Design review: a nanobody against ribosome silencing factor

The site on ribosome silencing factor from an Acholeplasmataceae bacterium mixes aromatic surface with exposed charge. Its strands carry acidic side chains beside a tryptophan and a leucine, its helices set an arginine among aromatic rings, and a loop presents more rings. A binder has to cover the nonpolar surface without stranding the charged groups away from water. Nothing here was measured: all structures and outcomes are computed predictions.

Target sequence: MELVKKIYQSIEKVNLKAVKGYDLENQSPFYRYVIFGTGQKRQSDALIGYLKEELKGAYQIRGIEGKSSNWLLIDCGDVIVHVFNSEEREFYQFDERFLGVKEIKL

Starting nanobody (VHH): QVQLQESGGGLVQAGGSLRLSCAASGRSFSSYSMGWFRQAPGKEREFVAAISGSGRLRYDADSVKGRFAISRDNAKNTVYLQMNSLKPEDTAVYYCAASVLRVFWDDEETYHYWGQGTQVTVSS

Modelled complex:
């Protein structure tokens, strides 16, 4: 919960659109929460910097996939963060993959 | 589109090691997340391990954690599964799978492309 709050604070700083968060509960053994939003490459790259600073000393970023691309994934341990443009989000039907999953109040 | 072919299966004694390979053909191998699944006779196919396109993110099923290691060589369009400390319960057909998705990597429905499988038999 504290990790989710810190990540959302960084997301607000880069002004992503249509931000959604989901609690996977026991649907994944590897992480519990997924947070994603729509943004451009510049916003995605900036988010990496804000997360590194916000999580410094308290949490570890385990890895980053798709840096400087149209679909960024940041593994923050218990929370996975995705940022993509609207075209990629729609093309891969990302929102639809969370039908029936508990949405987090952000 | 990607085509996948597993190799490296065989018969091994308990406590032994094997390394499975999965050769991929087609464009943009580094864009694909890759997974290994296995199916023992009479059982449903189960997740073993997954690796992101860059190779920086890796996830393992609890049943193989500490014993199996997934890796990839994007220059060779190949993903590997190093299997150590093998047990009779690891006996199964092992499948390589690929997806463009970066979520739900332990769910077989995430994966769009599948190899034909390679048999691993672990004797006691």
């Amino acid at each position: 919960m504290e990790l989710v709050k810190k990540i959302y604070q960084s997301i607000e700083k880069v002004n992503l659109k249509a931000v959604k968060g989901y609690d996977l509960e026991n649907q994944s053994p590897f992480y519990r929460y997924v947070i994603f939003g729509t943004g451009q490459k510049r916003q995605s790259d900036a988010l990496i910097g804000y997360l590194k600073e916000e999580l410094k000393g308290a949490y570890q970023i385990r890895g980053i996939e798709g840096k400087s691309s149209n679909w960024l994934l940041i593994d923050c341990g218990d929370v996975i963060v995705h940022v993509f443009n609207s075209e990629e989000r729609e093309f891969y039907q990302f929102d639809e993959r969370f039908l029936g999953v508990k949405e987090i109040k952000l | 589109q990607v085509q996948l072919q597993e190799s490296g299966g065989g018969l091994v004694q308990a406590g032994g090691s094997l390394r499975l390979s999965c050769a991929a053909s087609g464009r943009s191998f580094s864009s694909y997340s890759m997974g290994w699944f296995r199916q023992a006779p009479g059982k449903e196919r189960e997740f073993v391990a997954a690796i992101s396109g860059s190779g920086r993110l890796r996830y393992d099923a609890d049943s193989v954690k500490g014993r199996f290691a997934i890796s990839r060589d994007n220059a060779k369009n190949t993903v590997y599964l190093q299997m150590n400390s093998l047990k009779p319960e690891d006996t199964a057909v092992y499948y390589c799978a690929a997806s463009v998705l970066r979520v739900f990597w332990d769910d077989e429905e995430t994966y769009h492309y599948w190899g034909q499988g390679t048999q691993v038999t672990v004797s006691s």

Residues are numbered sequentially along each chain, not by an antibody scheme. At the start, the binder's CDR2 lies against target Gly63, Glu65 and Asp75, while CDR3 reaches target Phe30, Trp71 and the helical patch from Tyr92 to Phe98. Every substitution is in the binder. Each design is built on and compared with the reference, the best design so far.

1. Gly53→Gln changes a CDR2 residue whose backbone hydrogen-bonds to target Glu65. Predicted affinity is essentially unchanged, and the starting design remains the reference. Gln53 loses that bond and only grazes Glu65, which suggests that the bond contributes little.

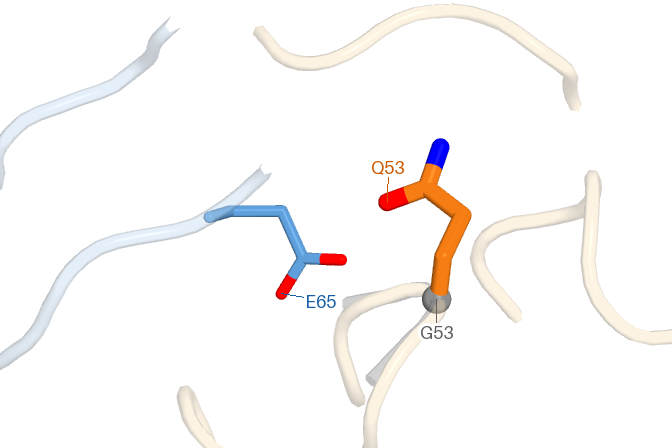
Gly53→Gln beside target Glu65, with the old residue in gray, the new one in orange and the target in blue. Here and below, any dashes link polar atoms that lie close in one sampled model; only those that persist from model to model count as bonds in the text.

2. Gly53→Gln is paired with Val103→Asp in CDR3, where the glycine bonds to target Glu65 and the valine rests against target Phe94. The computed effect on binding is favorable, and both substitutions enter the reference. Gln53 again only grazes Glu65, while Asp103 keeps the Phe94 contact and forms a salt bridge with target Arg97. Since Gln53 alone is neutral, the gain probably comes from the aspartate, which finds a polar partner among the rings.

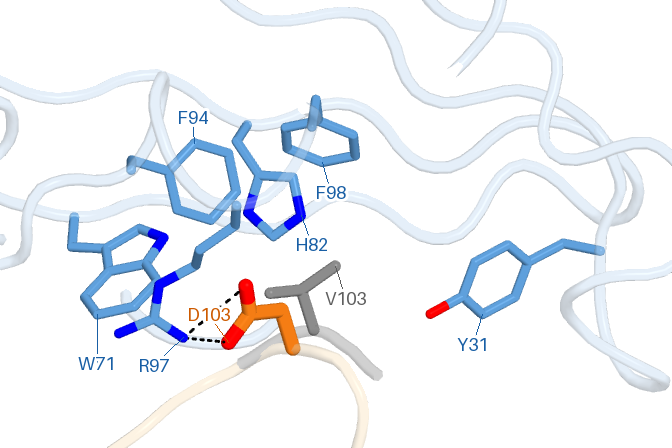
Val103→Asp among target Tyr31, His82, Phe94 and Arg97.

3. Phe104→Ile replaces a CDR3 ring that lies against target Arg97 and Phe98. If it were made, binding would be expected to suffer severely, so the reference stands. The variant cannot be placed reliably on the target, leaving no new contacts to read. A shorter, branched side chain may fail to reach the helical patch.

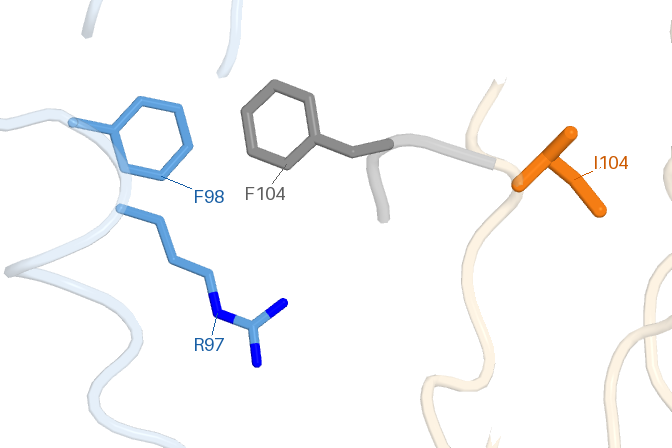
Phe104→Ile overlaid on the reference pose, with target Arg97 and Phe98.

4. Gln53→Ala and Leu57→Trp alter CDR2, where the glutamine grazes target Glu65 and the leucine sits against target Gly63 and Asp75. In terms of predicted binding, the pair is a large step backward and is dropped. No dependable complex emerges. The bulk of tryptophan is a plausible cause, but this design cannot separate the two substitutions.

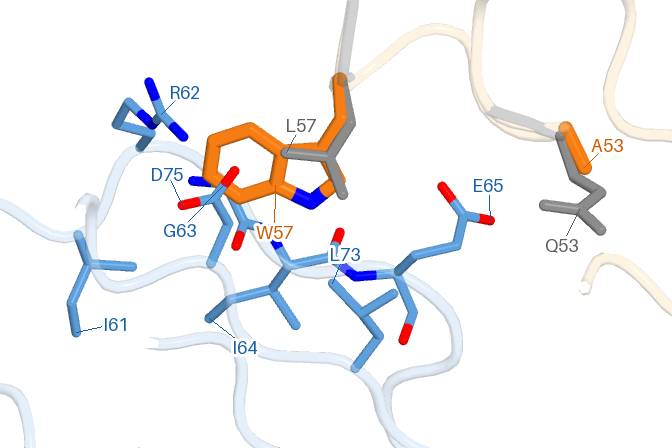
Leu57→Trp and Gln53→Ala overlaid on the reference pose, near target Gly63, Glu65 and Asp75.

5. Arg102→Lys shortens a CDR3 side chain that contacts target Glu65 and Trp71 and hydrogen-bonds to the Trp71 backbone. Modelled affinity stays about the same, and the reference keeps arginine. Lys102 lies against target Trp71 and Leu73 without the bond, and binder Asp103 gains contact with target His82. The new packing may offset what is lost.

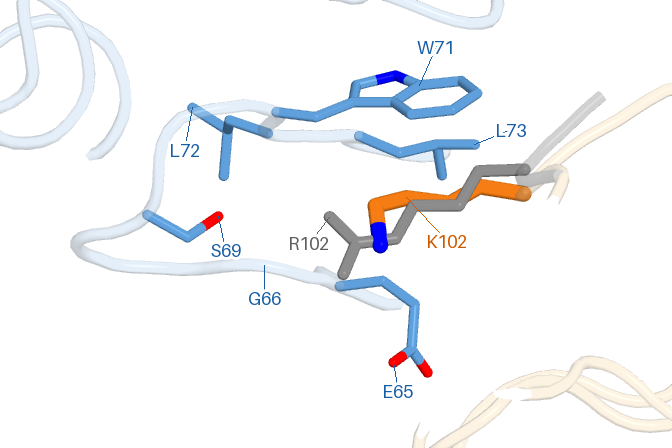
Arg102→Lys with target Glu65, Trp71 and Leu73.

6. Asp106→Trp puts a large ring at a CDR3 position that touches only target Phe30. The predicted effect is strongly favorable, and this design becomes the reference. Trp106 spreads over target Ser28, Pro29, Phe30 and Tyr31 and hydrogen-bonds to the backbone of target Gln27. Binder Asp103 trades its salt bridge for hydrogen bonds to target Tyr31 and His82. The indole probably buries loop surface that a small carboxylate covers poorly.

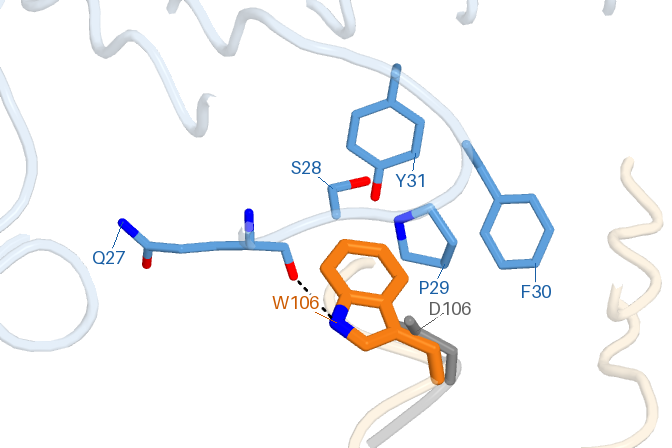
Asp106→Trp beside the target loop from Gln27 to Tyr31.

7. Arg102→His replaces an arginine that now rests on target Trp71 and bonds to its backbone. With this substitution, binding would be expected to weaken, and it is not kept. His102 retains both interactions and binder Trp105 gains contact with target Leu73, so the contacts do not explain the loss.

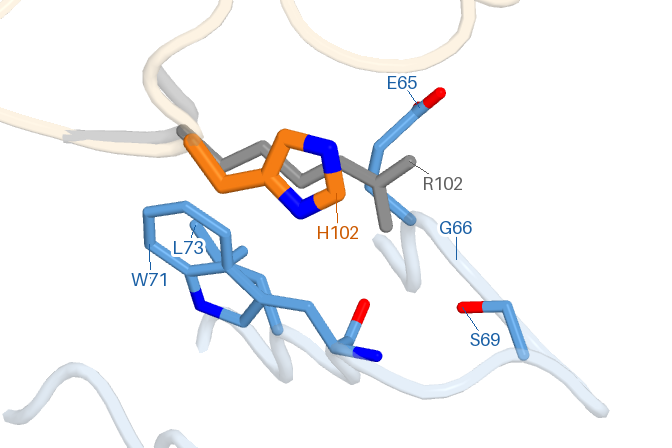
Arg102→His with target Glu65, Trp71 and Leu73.

8. Ser52→Asn, Arg102→Met and Trp106→Gln come together. The serine hydrogen-bonds to target Glu65, the arginine holds target Trp71, and the tryptophan covers the loop around target Phe30. For computed binding this is a major setback, and the reference stands. No trustworthy placement is found. Losing the indole is a likely contributor given design 6, though the substitutions are not separated here.

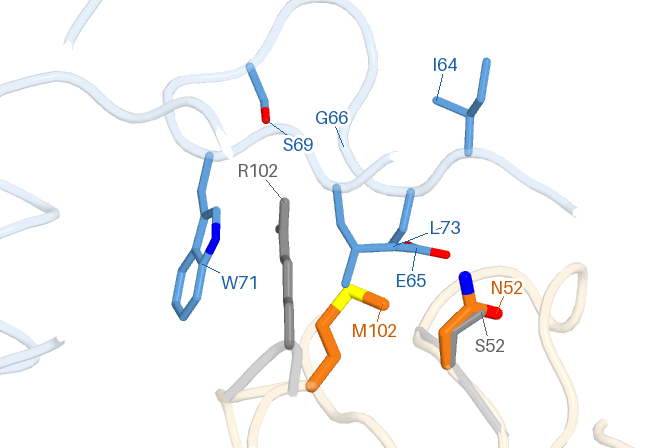
Arg102→Met and Ser52→Asn overlaid on the reference pose, near target Glu65 and Trp71.

9. Gly55→Tyr adds a ring to a CDR2 position that just brushes target Glu65. Predicted affinity is reduced, and glycine stays. Tyr55 finds no lasting partner, and binder Trp106 loses its bond to target Gln27. The CDR2 loop may rely on a backbone shape that glycine adopts more easily.

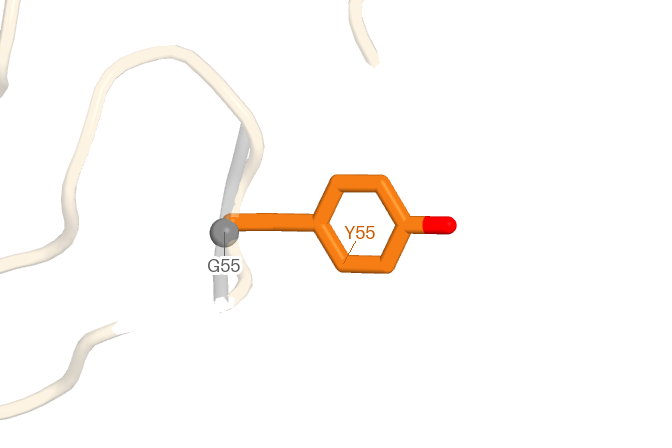
Gly55→Tyr, with no target residue near enough to draw.

10. Ser99→Thr adds a methyl group to a CDR3 residue with no stable target contact. The modelled effect on binding is neutral, and the reference keeps serine. Thr99 also stays clear of the target, which probably explains the indifference, although binder Trp105 picks up target Leu73.

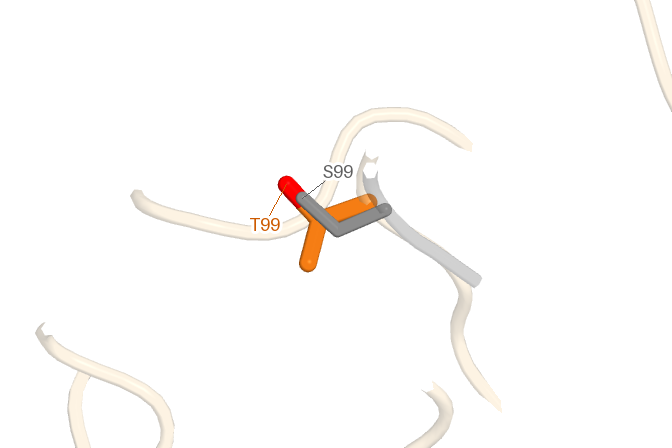
Ser99→Thr, with no target residue within drawing range.

11. Gly55→Ser, Arg102→Gly and Asp103→Asn are combined. The glycine brushes target Glu65, the arginine holds target Trp71, and the aspartate bonds to target Tyr31 and His82. If these were made, binding is predicted to be badly compromised, so none is kept. Ser55 remains marginal and Asn103 preserves both hydrogen bonds, but Gly102 hardly reaches Trp71. New contacts from binder Leu57 and Phe104 do not compensate. Lost packing at 102, lost charge at 103 and altered loop shape are all possible causes.

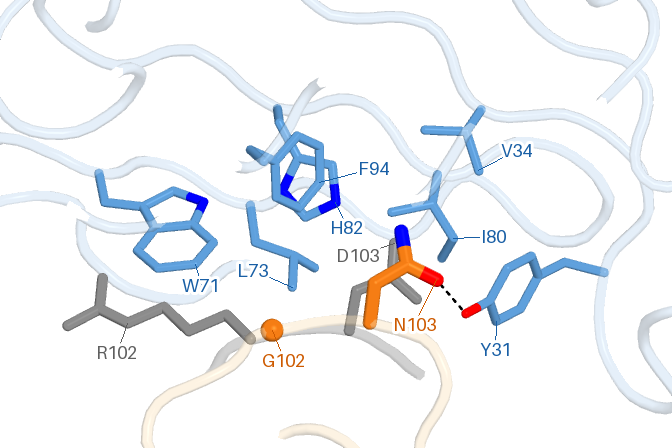
Asp103→Asn and Arg102→Gly among target Tyr31, Trp71, His82 and Phe94.

12. Leu101→Glu puts a charge on a CDR3 residue lying against target Trp71 and Tyr92. In terms of predicted binding, it is a step backward, and leucine stays. Glu101 forms a salt bridge with target Arg97 but leaves both rings. The ion pair probably does not repay the cost of drawing a carboxylate out of water beside this aromatic patch.

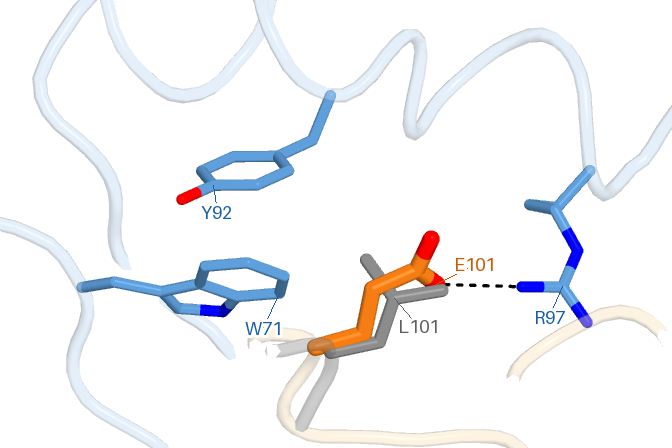
Leu101→Glu with target Trp71, Tyr92 and Arg97.

13. Leu57→Trp, now alone, enlarges the residue against target Gly63 and Asp75. Computed affinity falls sharply, and the reference stands. Trp57 lies along the target strand from Arg62 to Glu65 and leaves Asp75, while binder Ser52 loses its packing against Glu65. The ring touches more residues but seems to disturb the seating of CDR2, consistent with design 4.

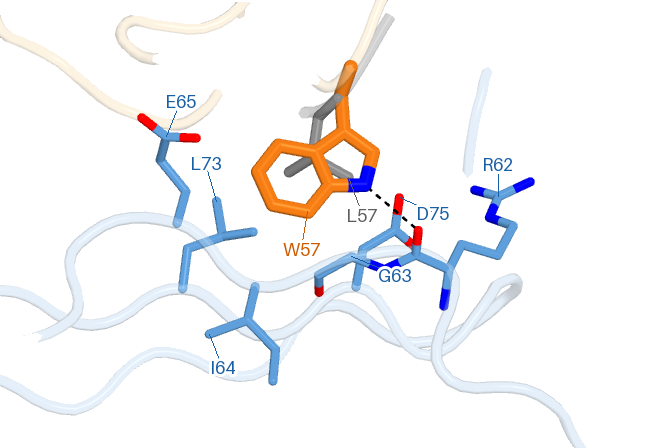
Leu57→Trp with target Arg62 to Glu65, Leu73 and Asp75.

14. Leu101→Ala, Asp103→Glu and Phe104→Arg rework CDR3. The leucine touches target Trp71 and Tyr92, the aspartate bonds to target Tyr31 and His82, and the phenylalanine meets target Phe94, Arg97 and Phe98. The predicted net effect is neutral, and none is carried forward. Ala101 gives up most contact, Glu103 trades its bonds for a salt bridge with Arg97, and Arg104 bonds to the Arg97 backbone and, through its own backbone, to Tyr31. These polar contacts may balance the lost packing.

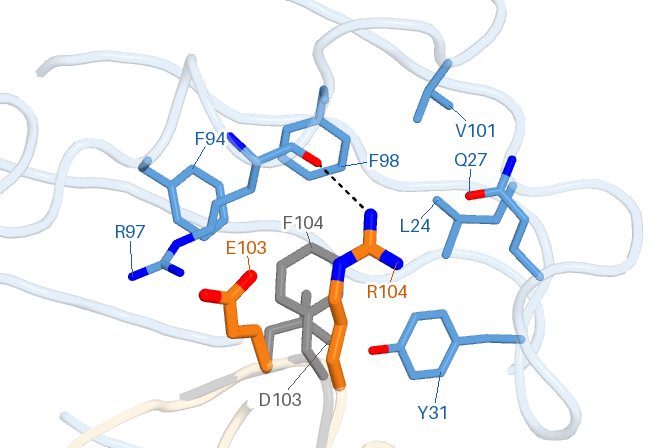
Asp103→Glu and Phe104→Arg among target Tyr31, Phe94, Arg97 and Phe98.

15. Ser52→Leu, Arg56→Leu and Arg102→Lys span both loops. The serine bonds to target Glu65, Arg56 skims target Ile64 and Glu65, and Arg102 holds target Trp71. With all three, binding would be expected to improve, and they enter the reference. Leu52 rests against Glu65, Leu56 stays peripheral, and Lys102 contacts target Glu65, Trp71 and Leu73. Binder Leu57 gains target Ile64, and binder Trp105 gains target Phe30 and Tyr31. Broader packing apparently outweighs the hydrogen bonds lost at binder positions 52, 102 and 106, but no single substitution can take the credit.

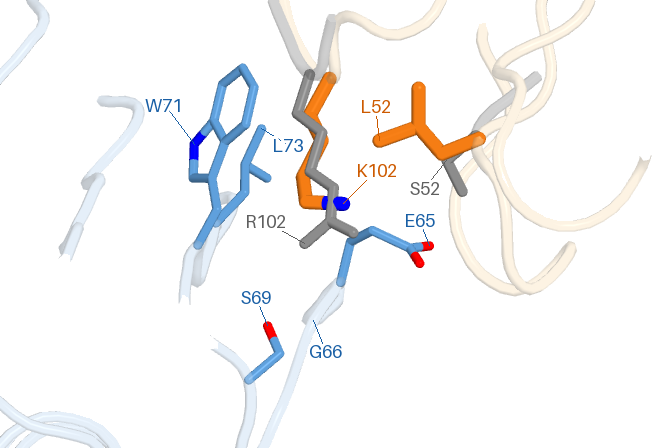
Arg102→Lys and Ser52→Leu with target Glu65, Trp71 and Leu73.

16. Leu52→Tyr, Ser54→Asn and Arg58→Pro alter CDR2. The leucine touches target Glu65, the serine bonds to it through backbone and side chain, and the arginine has no lasting target contact. In modelled binding, this is a large step down from the reference, and it is dropped. Tyr52 and Asn54 keep Glu65 and add contacts, but binder Leu57, Tyr59 and Lys102 lose target Ile64, Phe30 and Leu73, respectively. Proline may distort the binder backbone, or tyrosine may crowd its neighbors.

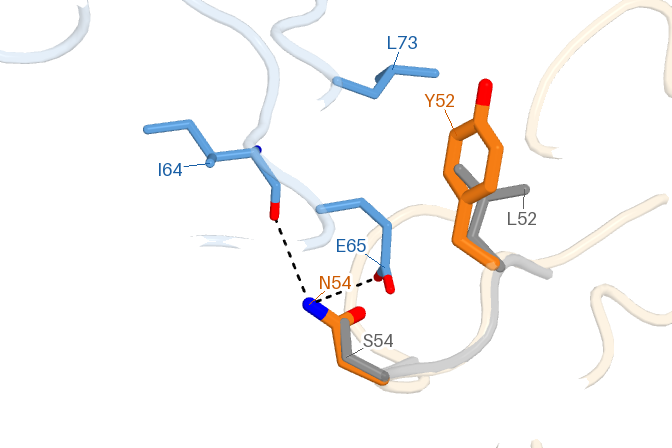
Ser54→Asn and Leu52→Tyr with target Ile64, Glu65 and Leu73.

17. Leu52→Lys, Ser54→Asp and Asp103→Gln change two partners of target Glu65 and the residue bonded to target Tyr31 and His82. Predicted affinity is greatly reduced, and the reference stands. Lys52 still touches Glu65 and Gln103 keeps both bonds, but Asp54 brings its negative charge close to Glu65. Repulsion is a likely contributor despite a new salt bridge from binder Lys102 to that glutamate, and losing the charge at 103 may also matter.

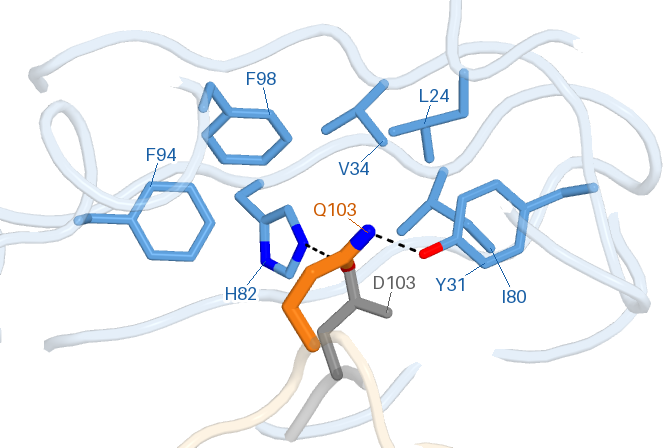
Asp103→Gln among target Tyr31, His82 and Phe94.

Design 15 is the best overall, with a confidently modelled interface and far better predicted binding than the start. It carries Ser52→Leu, Gly53→Gln, Arg56→Leu, Arg102→Lys, Val103→Asp and Asp106→Trp.

Final sequence: QVQLQESGGGLVQAGGSLRLSCAASGRSFSSYSMGWFRQAPGKEREFVAAILQSGLLRYDADSVKGRFAISRDNAKNTVYLQMNSLKPEDTAVYYCAASVLKDFWWDEETYHYWGQGTQVTVSS

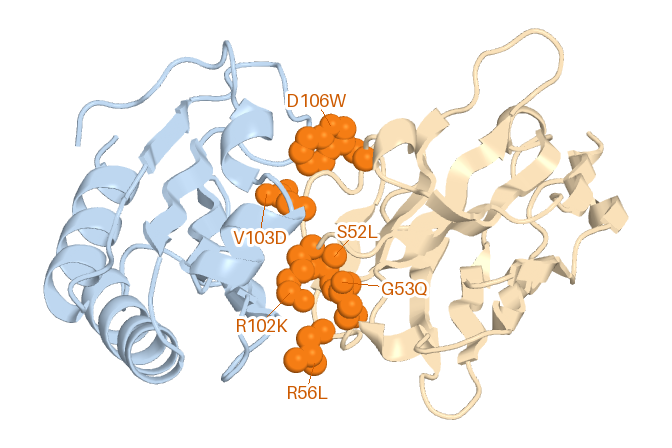
The final complex, with the target in pale blue, the binder in pale orange and side chains that differ from the start as orange spheres.

In the binder's CDR3, the predictions favor a large aromatic at 106 to cover target Ser28 to Tyr31, the clearest single gain. They favor an acid at 103, within reach of target Tyr31 and His82 or of Arg97; amides there appear only in combinations that fare much worse. Position 102 suits a long, positive side chain against target Trp71, with lysine or arginine preferred to histidine. Binder Leu101 and Phe104 cover the helical patch. Alanine and arginine are tolerated at those positions alongside Glu103, whereas glutamate at 101 and isoleucine at 104 are disfavored.

In CDR2, the predictions favor serine at 54 bonding to target Glu65, leucine at 52 beside it, glycine at 55, and a medium-sized nonpolar residue at 57. Binder Phe47 and Tyr59 also contact target Phe30, with Tyr59 bonding to target Asp75, though neither is varied. The predictions argue against large rings at 55 and 57 and, less certainly, against an acid at 54 or proline at 58.